Antibody substitutions at the surface of a DUF6455 domain

The surface covered by this antibody Fv, on a DUF6455 domain-containing protein from Paracoccaceae, consisted of a largely helical patch with exposed aromatic side chains and a neighbouring acidic loop.

Target sequence: MTCHPPKPLGDATTHYWLVQDMARAAGVDLAAEVESGNLTTENWSNMVQRCRGCAWERDGGCSRWMAAQETDDPIDVPSLCENVETFAKLRMPAAE

Starting Fv: VH: QVQLQQSGPDVVRPGVSVKISCKGSGYTSTITTAHWVKQSHAKSLEWIGVIATIFEIIKYNQKFKGKAAITVDKSSSTAYLELARLTSEDSAIYYCASDQSMFILEYWGQGTSVTVSS VL: DIVLTQSPATLSVTPGDSVSLSCRASQTVYRELHWYQQKSHESPRLLIKYAKRRLSGIPSRFSGSGSGTDFTLSINSVETEDFGMYFCQQSYDGTVTFGAGTKLELK

Here is the predicted structure of the unmutated complex.
């Protein structure tokens, strides 16, 4: 079996908007996190870059999963999401 | 509660441009998306495009590229739609809208009537 | 391009009737199909997102069903305030596309 060439990155605009939609589903307001200092705009840009490499969304998996949710309550981000650990960190309250 | 307030109606001559405003207010100090939708005399709804306000990322309906320009002034939480080289086919009601879920338009402005009259 | 076909173009009904409005997509949009109401001289109002998820404050007589290509908005026991236009809209391909609408009017 020959090695396949690397797959191209997903569209930057599309994945910017997917990151926003996943944040909403996780109950994370990225703009508010930047305002409070919990997230830099560079960190946010890196989230978009990671999302562009997501194999799950290459066939629409992330989009279909998002559409299947039955509630407005915050939900756990699936492990298939390239940003799962970042969203988990952002959902944690600041230590007191 | 997001509230969207649009600028008033315009009657303009063919060949000029018009700029419509949409100011957000309410629960959050910043609107995060602003969509624009055209409603023609046939009552059909056509999506023009959207701006994601934080990084000013814009996506246009291909049909409106070259006709429409979407911008935002983040300091005033105001989005703008500029329509160029107007013809009678541009006469319509133009709505701004904001989403809660990507590309699902939950909040709507009151609409702005544009009439192109010779 | 995804095309949404709504039928019928007009429904004439008496208050108390139950009706179904159809929206058919030219290709699968999975569950990314949404319903709006527009009353005369008003802005559109989102009723249902993701085929069946009713927004807060929308009366329970409104319900949505379907997936893939065939979708239905049902109104159980139409009330006089329900008359107006109903639009379906897809978001599957990262754009916003509307159907031509169905007019619900008094018989």
């Amino acid at each position: 079996m020959t090695c396949h060439p690397p797959k191209p990155l997903g569209d930057a605009t599309t994945h910017y908007w997917l990151v926003q939609d996943m944040a909403r589903a996780a109950g994370v307001d990225l703009a508010a996190e930047v305002e409070s200092g919990n997230l830099t705009t560079e960190n946010w840009s890196n989230m978009v870059q990671r999302c562009r490499g997501c194999a799950w969304e290459r066939d629409g998996g992330c989009s279909r999963w998002m559409a299947a949710q039955e509630t407005d309550d915050p939900i756990d981000v699936p492990s298939l999401c390239e940003n799962v650990e970042t969203f988990a960190k952002l959902r944690m309250p600041a230590a007191e | 509660q997001v509230q969207l307030q649009q600028s008033g109606p315009d009657v303009v001559r063919p060949g000029v441009s018009v700029k419509i405003s949409c100011k957000g207010s309410g629960y959050t100090s910043t609107i995060t998306t602003a969509h624009w939708v055209k409603q023609s005399h046939a009552k059909s709804l056509e999506w023009i495009g959207v701006i994601a306000t934080i990084f000013e990322i814009i996506k246009y309906n291909q049909k409106f590229k070259g006709k429409a320009a979407i911008t935002v002034d983040k300091s005033s939480s105001t989005a703008y739609l500029e329509l160029a080289r107007l013809t009678s086919e541009d006469s319509a009601i133009y709505y701004c809208a904001s989403d809660q879920s990507m590309f699902i338009l939950e909040y709507w402005g009151q609409g702005t009537s544009v009439t192109v009259s010779s | 391009d995804i095309v949404l076909t709504q039928s019928p173009a007009t429904l004439s009904v008496t208050p108390g009737d139950s009706v179904s409005l159809s929206c058919r997509a030219s290709q699968t949009v999975y569950r990314e199909l949404h319903w709006y109401q527009q009353k005369s001289h008003e802005s559109p109002r989102l009723l249902i997102k993701y085929a069946k998820r009713r927004l807060s404050g929308i009366p329970s007589r409104f319900s949505g069903s379907g997936s893939g290509t065939d979708f239905t908005l049902s109104i159980n026991s139409v009330e006089t305030e329900d008359f107006g236009m109903y639009f379906c809209q897809q978001s599957y391909d990262g754009t916003v596309t509307f159907g031509a609408g169905t007019k619900l009017e008094l018989k």

All structures and changes in binding described here came from computation, not experiment. Numbering runs sequentially along each chain. Antibody residues are marked VH or VL, and unmarked residues belong to the target.

At the outset, CDR-H2 lay against Thr13, Tyr16, Trp17 and Trp44, while CDR-H3 met Trp17, Asp21 and Arg24. VL covered Arg64 and the stretch from Ala67 to Asp72. Each mutant was compared with its parent, the best design up to that point.

1. VL K49R/K52H was predicted to diminish binding. In the parent, framework residue VL Lys49 formed a salt bridge with Asp72, while VL Lys52 in CDR-L2 had no lasting contact with the target. Arginine preserved the charge at position 49, but histidine probably removed one near the acidic loop. The mutant could not be placed reliably on the target, so the cause remained uncertain.

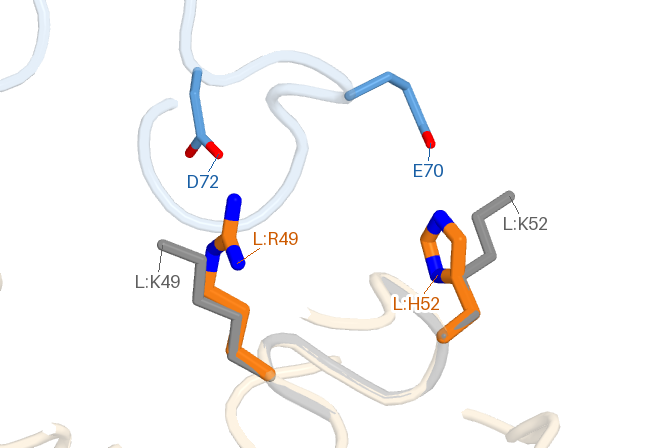
VL K49R/K52H near target Glu70 and Asp72, laid onto the parent's pose, with old side chains gray, new ones orange and target residues blue. In every panel, a dashed line is a polar contact in that particular model; only those that persist from model to model count as bonds in the text.

2. VH F103L/VL Y50F was expected to be a weaker binder. VH Phe103 in CDR-H3 had rested against Trp17, whereas VL Tyr50 in CDR-L2 only grazed Arg24. Leucine offers a tryptophan less flat surface than phenylalanine does, which may have mattered. With no dependable model of the complex, however, the lost VL hydroxyl could not be ruled out.

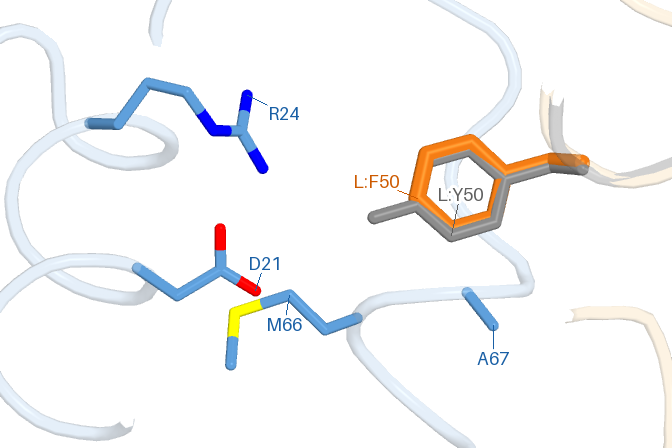
VL Y50F overlaid on the parent's pose, with target Asp21, Arg24, Met66 and Ala67.

3. The substitutions VL R31G/R53K were predicted to diminish binding. VL Arg31 in CDR-L1 had hydrogen-bonded to the Ala68 backbone and paired with Glu70. VL Arg53 in CDR-L2 had bonded to the backbone of Gln69 and Thr71 and paired with Asp72. The new pose was uncertain, but glycine has no side chain for such interactions, and lysine keeps the charge without arginine's broad hydrogen-bonding group.

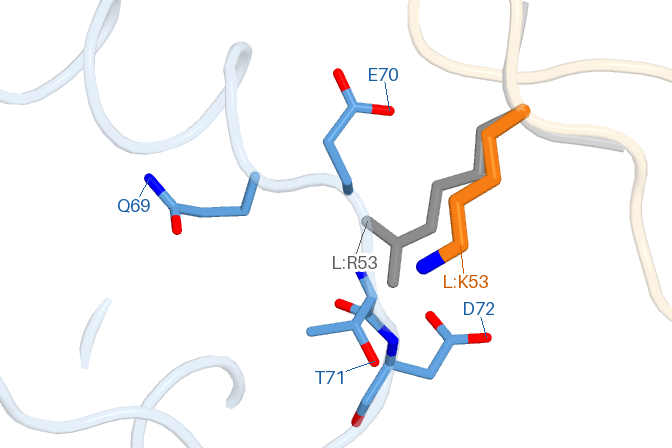
VL R53K superimposed on the parent's pose, beside target Gln69, Glu70, Thr71 and Asp72.

4. A much weaker binder was expected from VL Y30M/R53Y. VL Tyr30 in CDR-L1 had lain against Arg64, and methionine replaced its ring with a flexible chain. Tyrosine at VL 53 removed the charge that had paired with Asp72. Either change could plausibly have loosened the hold of VL, and no reliable pose emerged to distinguish them.

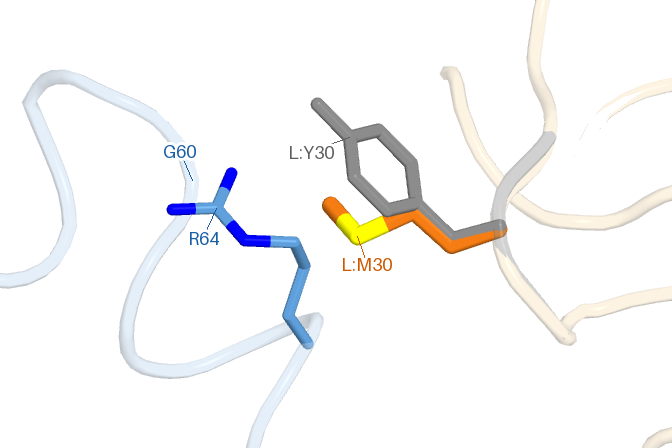
VL Y30M laid onto the parent's pose, near target Gly60 and Arg64.

5. VL E32Y/V96A left predicted binding about the same. VL Glu32 in CDR-L1 had packed against Ala67, while the new tyrosine merely brushed Met66. VL 96 in CDR-L3 made no persistent contact as either valine or alanine. The added ring apparently found little to grip in this setting, and the starting design remained the parent.

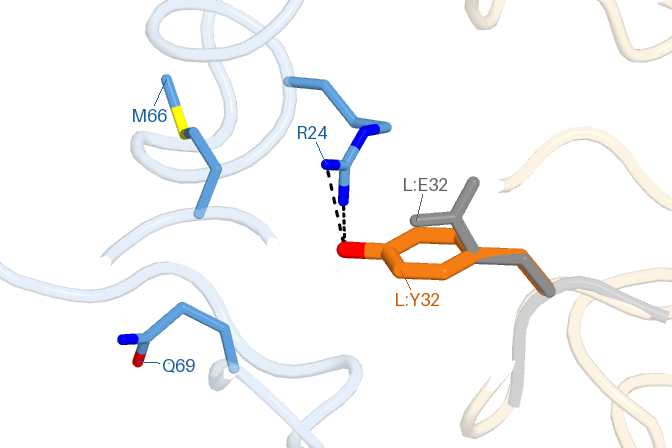
VL E32Y with the parent laid onto the mutant's pose, showing target Arg24, Met66 and Gln69.

6. VH F55L/VL Y92F was predicted to boost binding. In CDR-H2, VH Leu55 kept the phenylalanine's contacts with Tyr16 and Trp44 and also reached Thr41, suggesting that a branched aliphatic side chain fitted well between them. In CDR-L3, VL Phe92 settled against Ala67, where the tyrosine had made no stable contact. Elsewhere, VH Lys59 met Thr13 and VL Arg31 bonded to the Gln69 backbone. The contributions could not be separated, and both substitutions passed into the new parent.

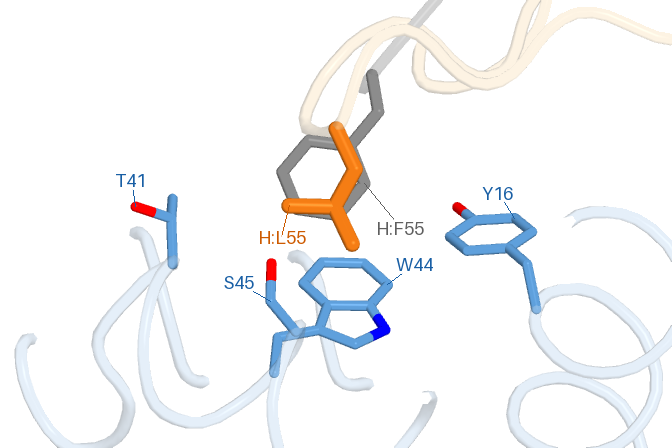
VH F55L among target Tyr16, Thr41, Trp44 and Ser45.

7. With VH T30E/L55V, the Fv was expected to be a far weaker binder. VH Thr30 in CDR-H1 had lightly touched Glu35, so glutamate there risked charge repulsion. Valine is shorter than leucine and may have failed to span Tyr16, Thr41 and Trp44. Both explanations were tentative, because the mutant had no trustworthy pose.

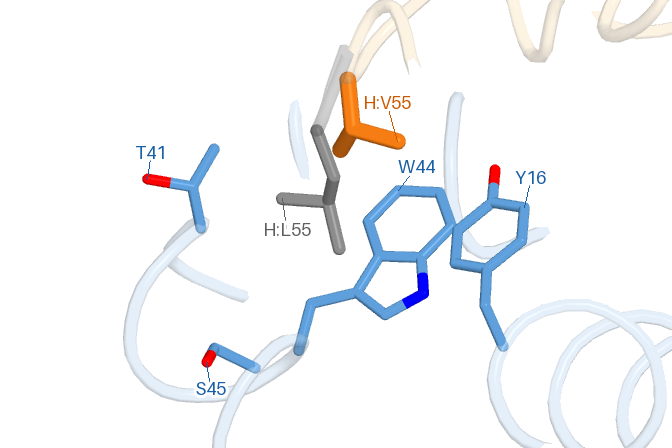
VH L55V with target Tyr16, Thr41, Trp44 and Ser45.

8. A large drop in binding was predicted for VH T33R/M102G. VH Thr33 in CDR-H1 had sat against Trp17, and VH Met102 in CDR-H3 had covered Trp17, Gln20 and Asp21. A long, positive arginine may have crowded the tryptophan, while glycine removed a side chain and probably made the loop more flexible. The complex could not be modelled with confidence.

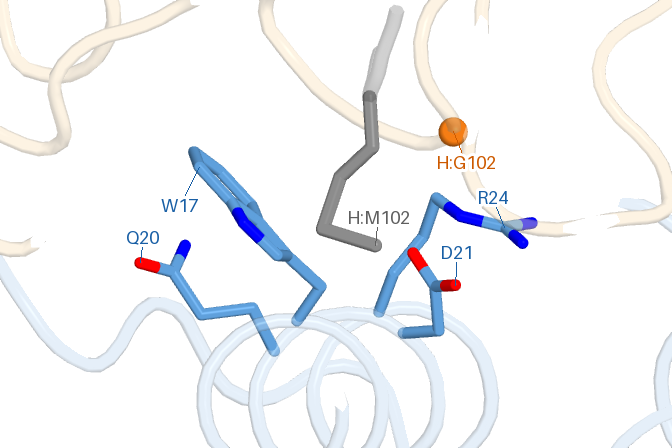
VH M102G with target Trp17, Gln20, Asp21 and Arg24.

9. VH L55R/VL Y50T was predicted to diminish binding sharply. Arginine brought a charge to the position where VH Leu55 had nestled among Tyr16, Thr41 and Trp44, a likely mismatch for that largely nonpolar site. Threonine removed the VL Tyr50 ring, which had only skimmed Arg24 but might have supported neighbouring loops. No clear binding pose was found.

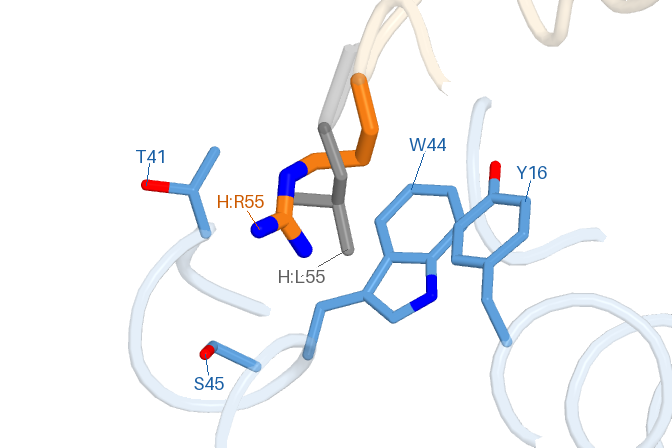
VH L55R beside target Tyr16, Thr41, Trp44 and Ser45.

10. VH T33D/M102R was expected to be a stronger binder. VH Asp33 kept the threonine's packing against Trp17 and added a hydrogen bond, consistent with a carboxylate accepting the indole NH. VH Arg102 gave up the methionine's contacts and lay against Arg24, a meeting of like charges that did not readily explain the gain. VH Ile57 and VH Lys59 also closed onto Trp17, and VH Ser101 bonded to Gln20, although VL Arg53 lost its packing against Asp72. This mutant became the parent.

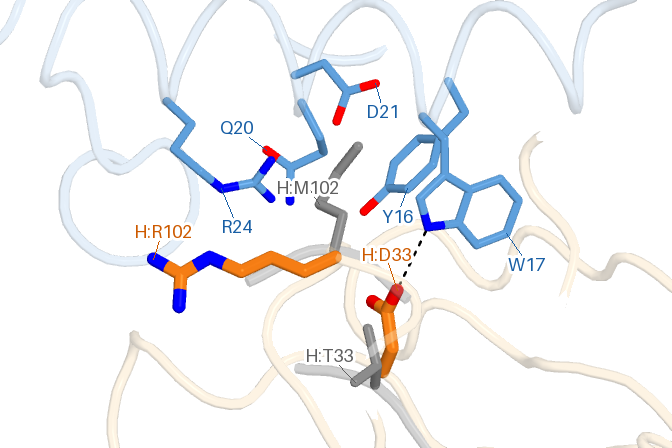
VH T33D/M102R with target Tyr16, Trp17, Gln20, Asp21 and Arg24.

11. Predicted binding diminished with VH S29Q/Q100R. In CDR-H1, VH Gln29 touched Glu35, whereas the serine had touched Ala31 and Ala32. In CDR-H3, VH Arg100 formed a salt bridge with Asp29, and the backbone hydrogen bond at this position shifted from Arg24 to Gln20. VH Arg102 paired with Asp21, and VL Arg53 bonded to the Glu70 backbone. However, VH Leu55 lost Thr41, VH Lys59 lost Trp17 and VH Ser101 lost its bond to Gln20. The new salt bridges apparently did not make up for the disturbed fit.

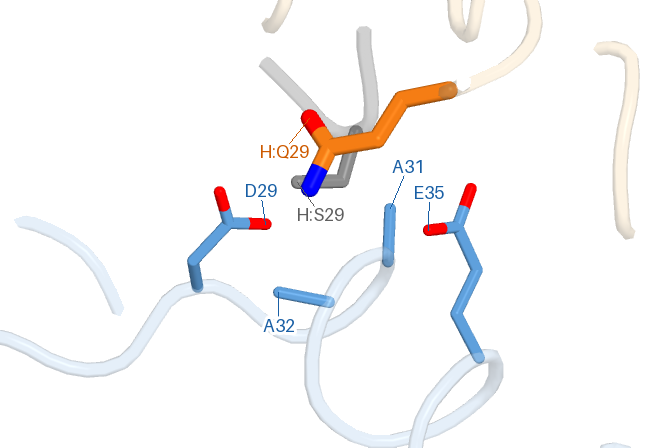
VH S29Q near target Asp29, Ala31, Ala32 and Glu35.

12. VL E32Y/G94Y was predicted to boost binding. Neither original residue had held a steady contact in the parent. VL Tyr94 in CDR-L3 now lay across Thr14, Trp17 and Leu18 and both touched and hydrogen-bonded to Asp21, its ring and hydroxyl suiting a nonpolar patch with an acidic edge. VL Tyr32 packed against Ala67 and bonded to its backbone, as VL Arg31 now did too. VH Arg102 traded its proximity to Arg24 for a salt bridge with Asp21, and VH Ser101 switched from Gln20 to Arg24. Mutant 5 hinted that VL G94Y mattered more, but there VL E32Y had a different parent and partner and made different contacts. Both tyrosines were carried forward.

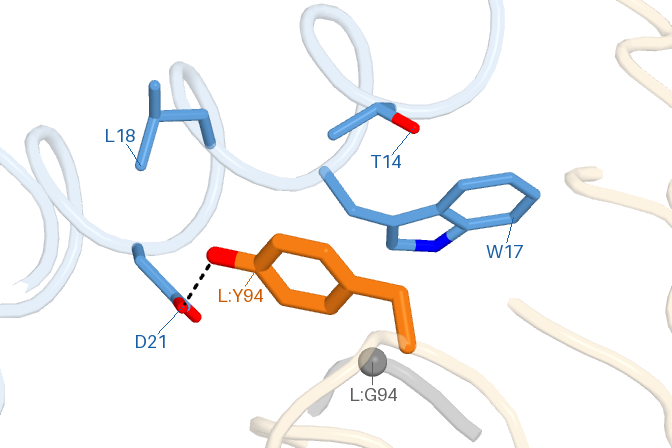
VL G94Y with target Thr14, Trp17, Leu18 and Asp21.

13. VH D33E/VL Y50K was expected to bind about as well as the parent. VH Glu33 preserved the packing and hydrogen bond with Trp17, suggesting that either acid could serve. VL Lys50 replaced a glancing contact at Arg24 with a salt bridge to Asp72, while VL Tyr32 lost its bond to the Ala67 backbone. Gain and loss may have cancelled, and the parent was kept.

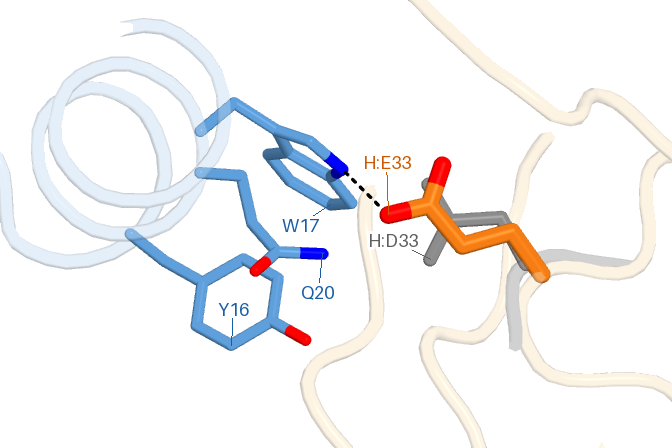
VH D33E beside target Tyr16, Trp17 and Gln20.

14. Little change in binding was predicted for VL Y30F/R53K. VL Phe30 rested on Ala67 as the tyrosine had, so the hydroxyl seemed dispensable. VL Lys53 kept the salt bridge with Asp72 but not the bond to the Glu70 backbone. Charge therefore appeared to be the main need here, which cast suspicion on VL R31G in mutant 3, although the parents differed. Neither substitution was retained.

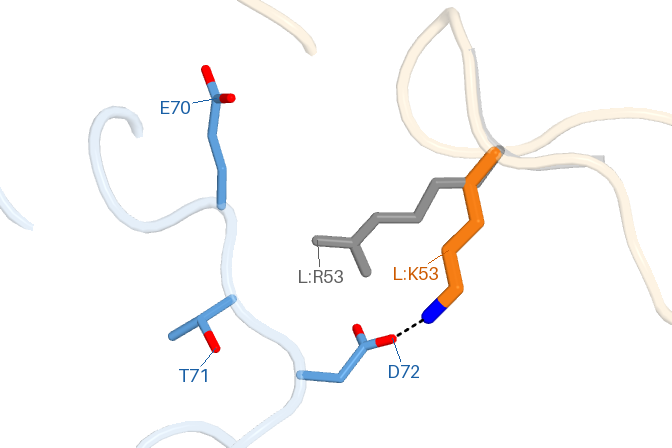
VL R53K next to target Glu70, Thr71 and Asp72.

15. VH F103Y/VL R31F was expected to be a much weaker binder. VL Arg31, despite lying near the like-charged Arg24, had hydrogen-bonded to the backbone of Met66, Ala67 and Gln69. Phenylalanine cannot donate such bonds and only grazed Ala67 and Glu70. VH Tyr103 still lay against Trp17, but VH Ile57 and VH Lys59 lost that residue, and VL Tyr94 no longer packed against Asp21. The lost arginine was a likely cause, though the added VH hydroxyl may also have disturbed the fit.

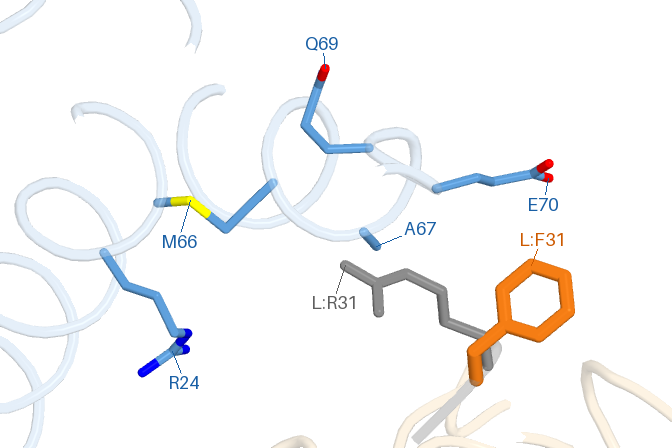
VL R31F with target Arg24, Met66, Ala67, Gln69 and Glu70.

16. VH I54M/VL R31S was predicted to diminish binding. In CDR-H2, VH Met54 kept the isoleucine's contact with Trp44 but lost Ala31. VL Ser31, probably too short to reach the target backbone, made no sustained contact, and VL Arg53 lost its bond to Glu70. Every replacement of VL Arg31 had thus accompanied weaker predicted binding, though always alongside another substitution.

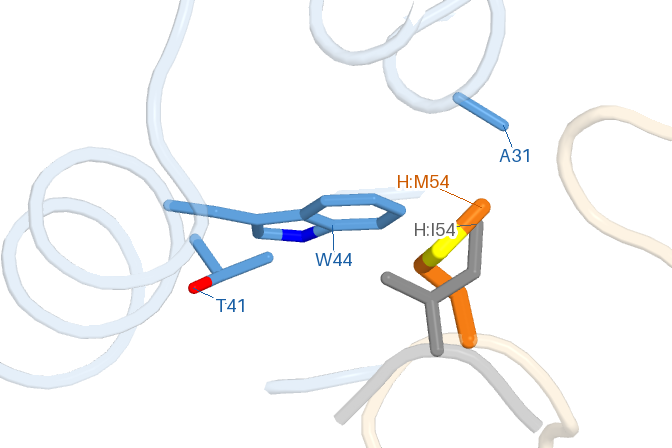
VH I54M near target Ala31, Thr41 and Trp44.

The best design overall was mutant 12, which carried VH T33D/F55L/M102R and VL E32Y/Y92F/G94Y. It was expected to be a far stronger binder than the starting Fv, and its interface was modelled with confidence.

Final Fv: VH: QVQLQQSGPDVVRPGVSVKISCKGSGYTSTITDAHWVKQSHAKSLEWIGVIATILEIIKYNQKFKGKAAITVDKSSSTAYLELARLTSEDSAIYYCASDQSRFILEYWGQGTSVTVSS VL: DIVLTQSPATLSVTPGDSVSLSCRASQTVYRYLHWYQQKSHESPRLLIKYAKRRLSGIPSRFSGSGSGTDFTLSINSVETEDFGMYFCQQSFDYTVTFGAGTKLELK

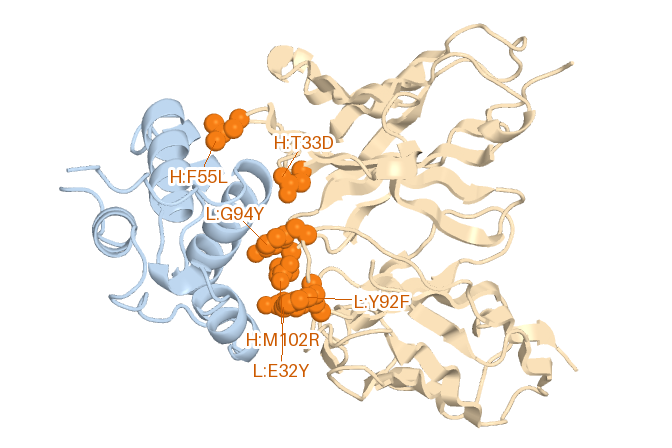
The whole final complex, with the target pale blue, the Fv pale orange and side chains that differ from the start shown as orange spheres.

The predictions favored a binder that enclosed Trp17, with an acidic hydrogen-bond acceptor at VH 33, phenylalanine at VH 103, and packing from VH Val50, Ala52, Ile57 and Lys59. Tyrosine at VL 94 extended this cover to Thr14 and Leu18 and shared Asp21 with VH Arg102, while VH Ser101 bonded to Arg24. Around Tyr16 and Trp44, the preference was for sizeable hydrophobic side chains, namely isoleucine at VH 54 and leucine at VH 55. Along Met66 to Asp72, the predictions favored aromatic rings at VL 30 and 32, arginine at VL 31 to bond to the backbone, and a positive charge at VL 53.

Because substitutions came in pairs, the warnings were inferences. The predictions argued against replacing VL Arg31 or VH Phe103, removing the charge at VL 53, putting valine or arginine at VH 55, combining arginine at VH 33 with glycine at VH 102, and adding salt bridges at the expense of packing around Trp17 and Thr41.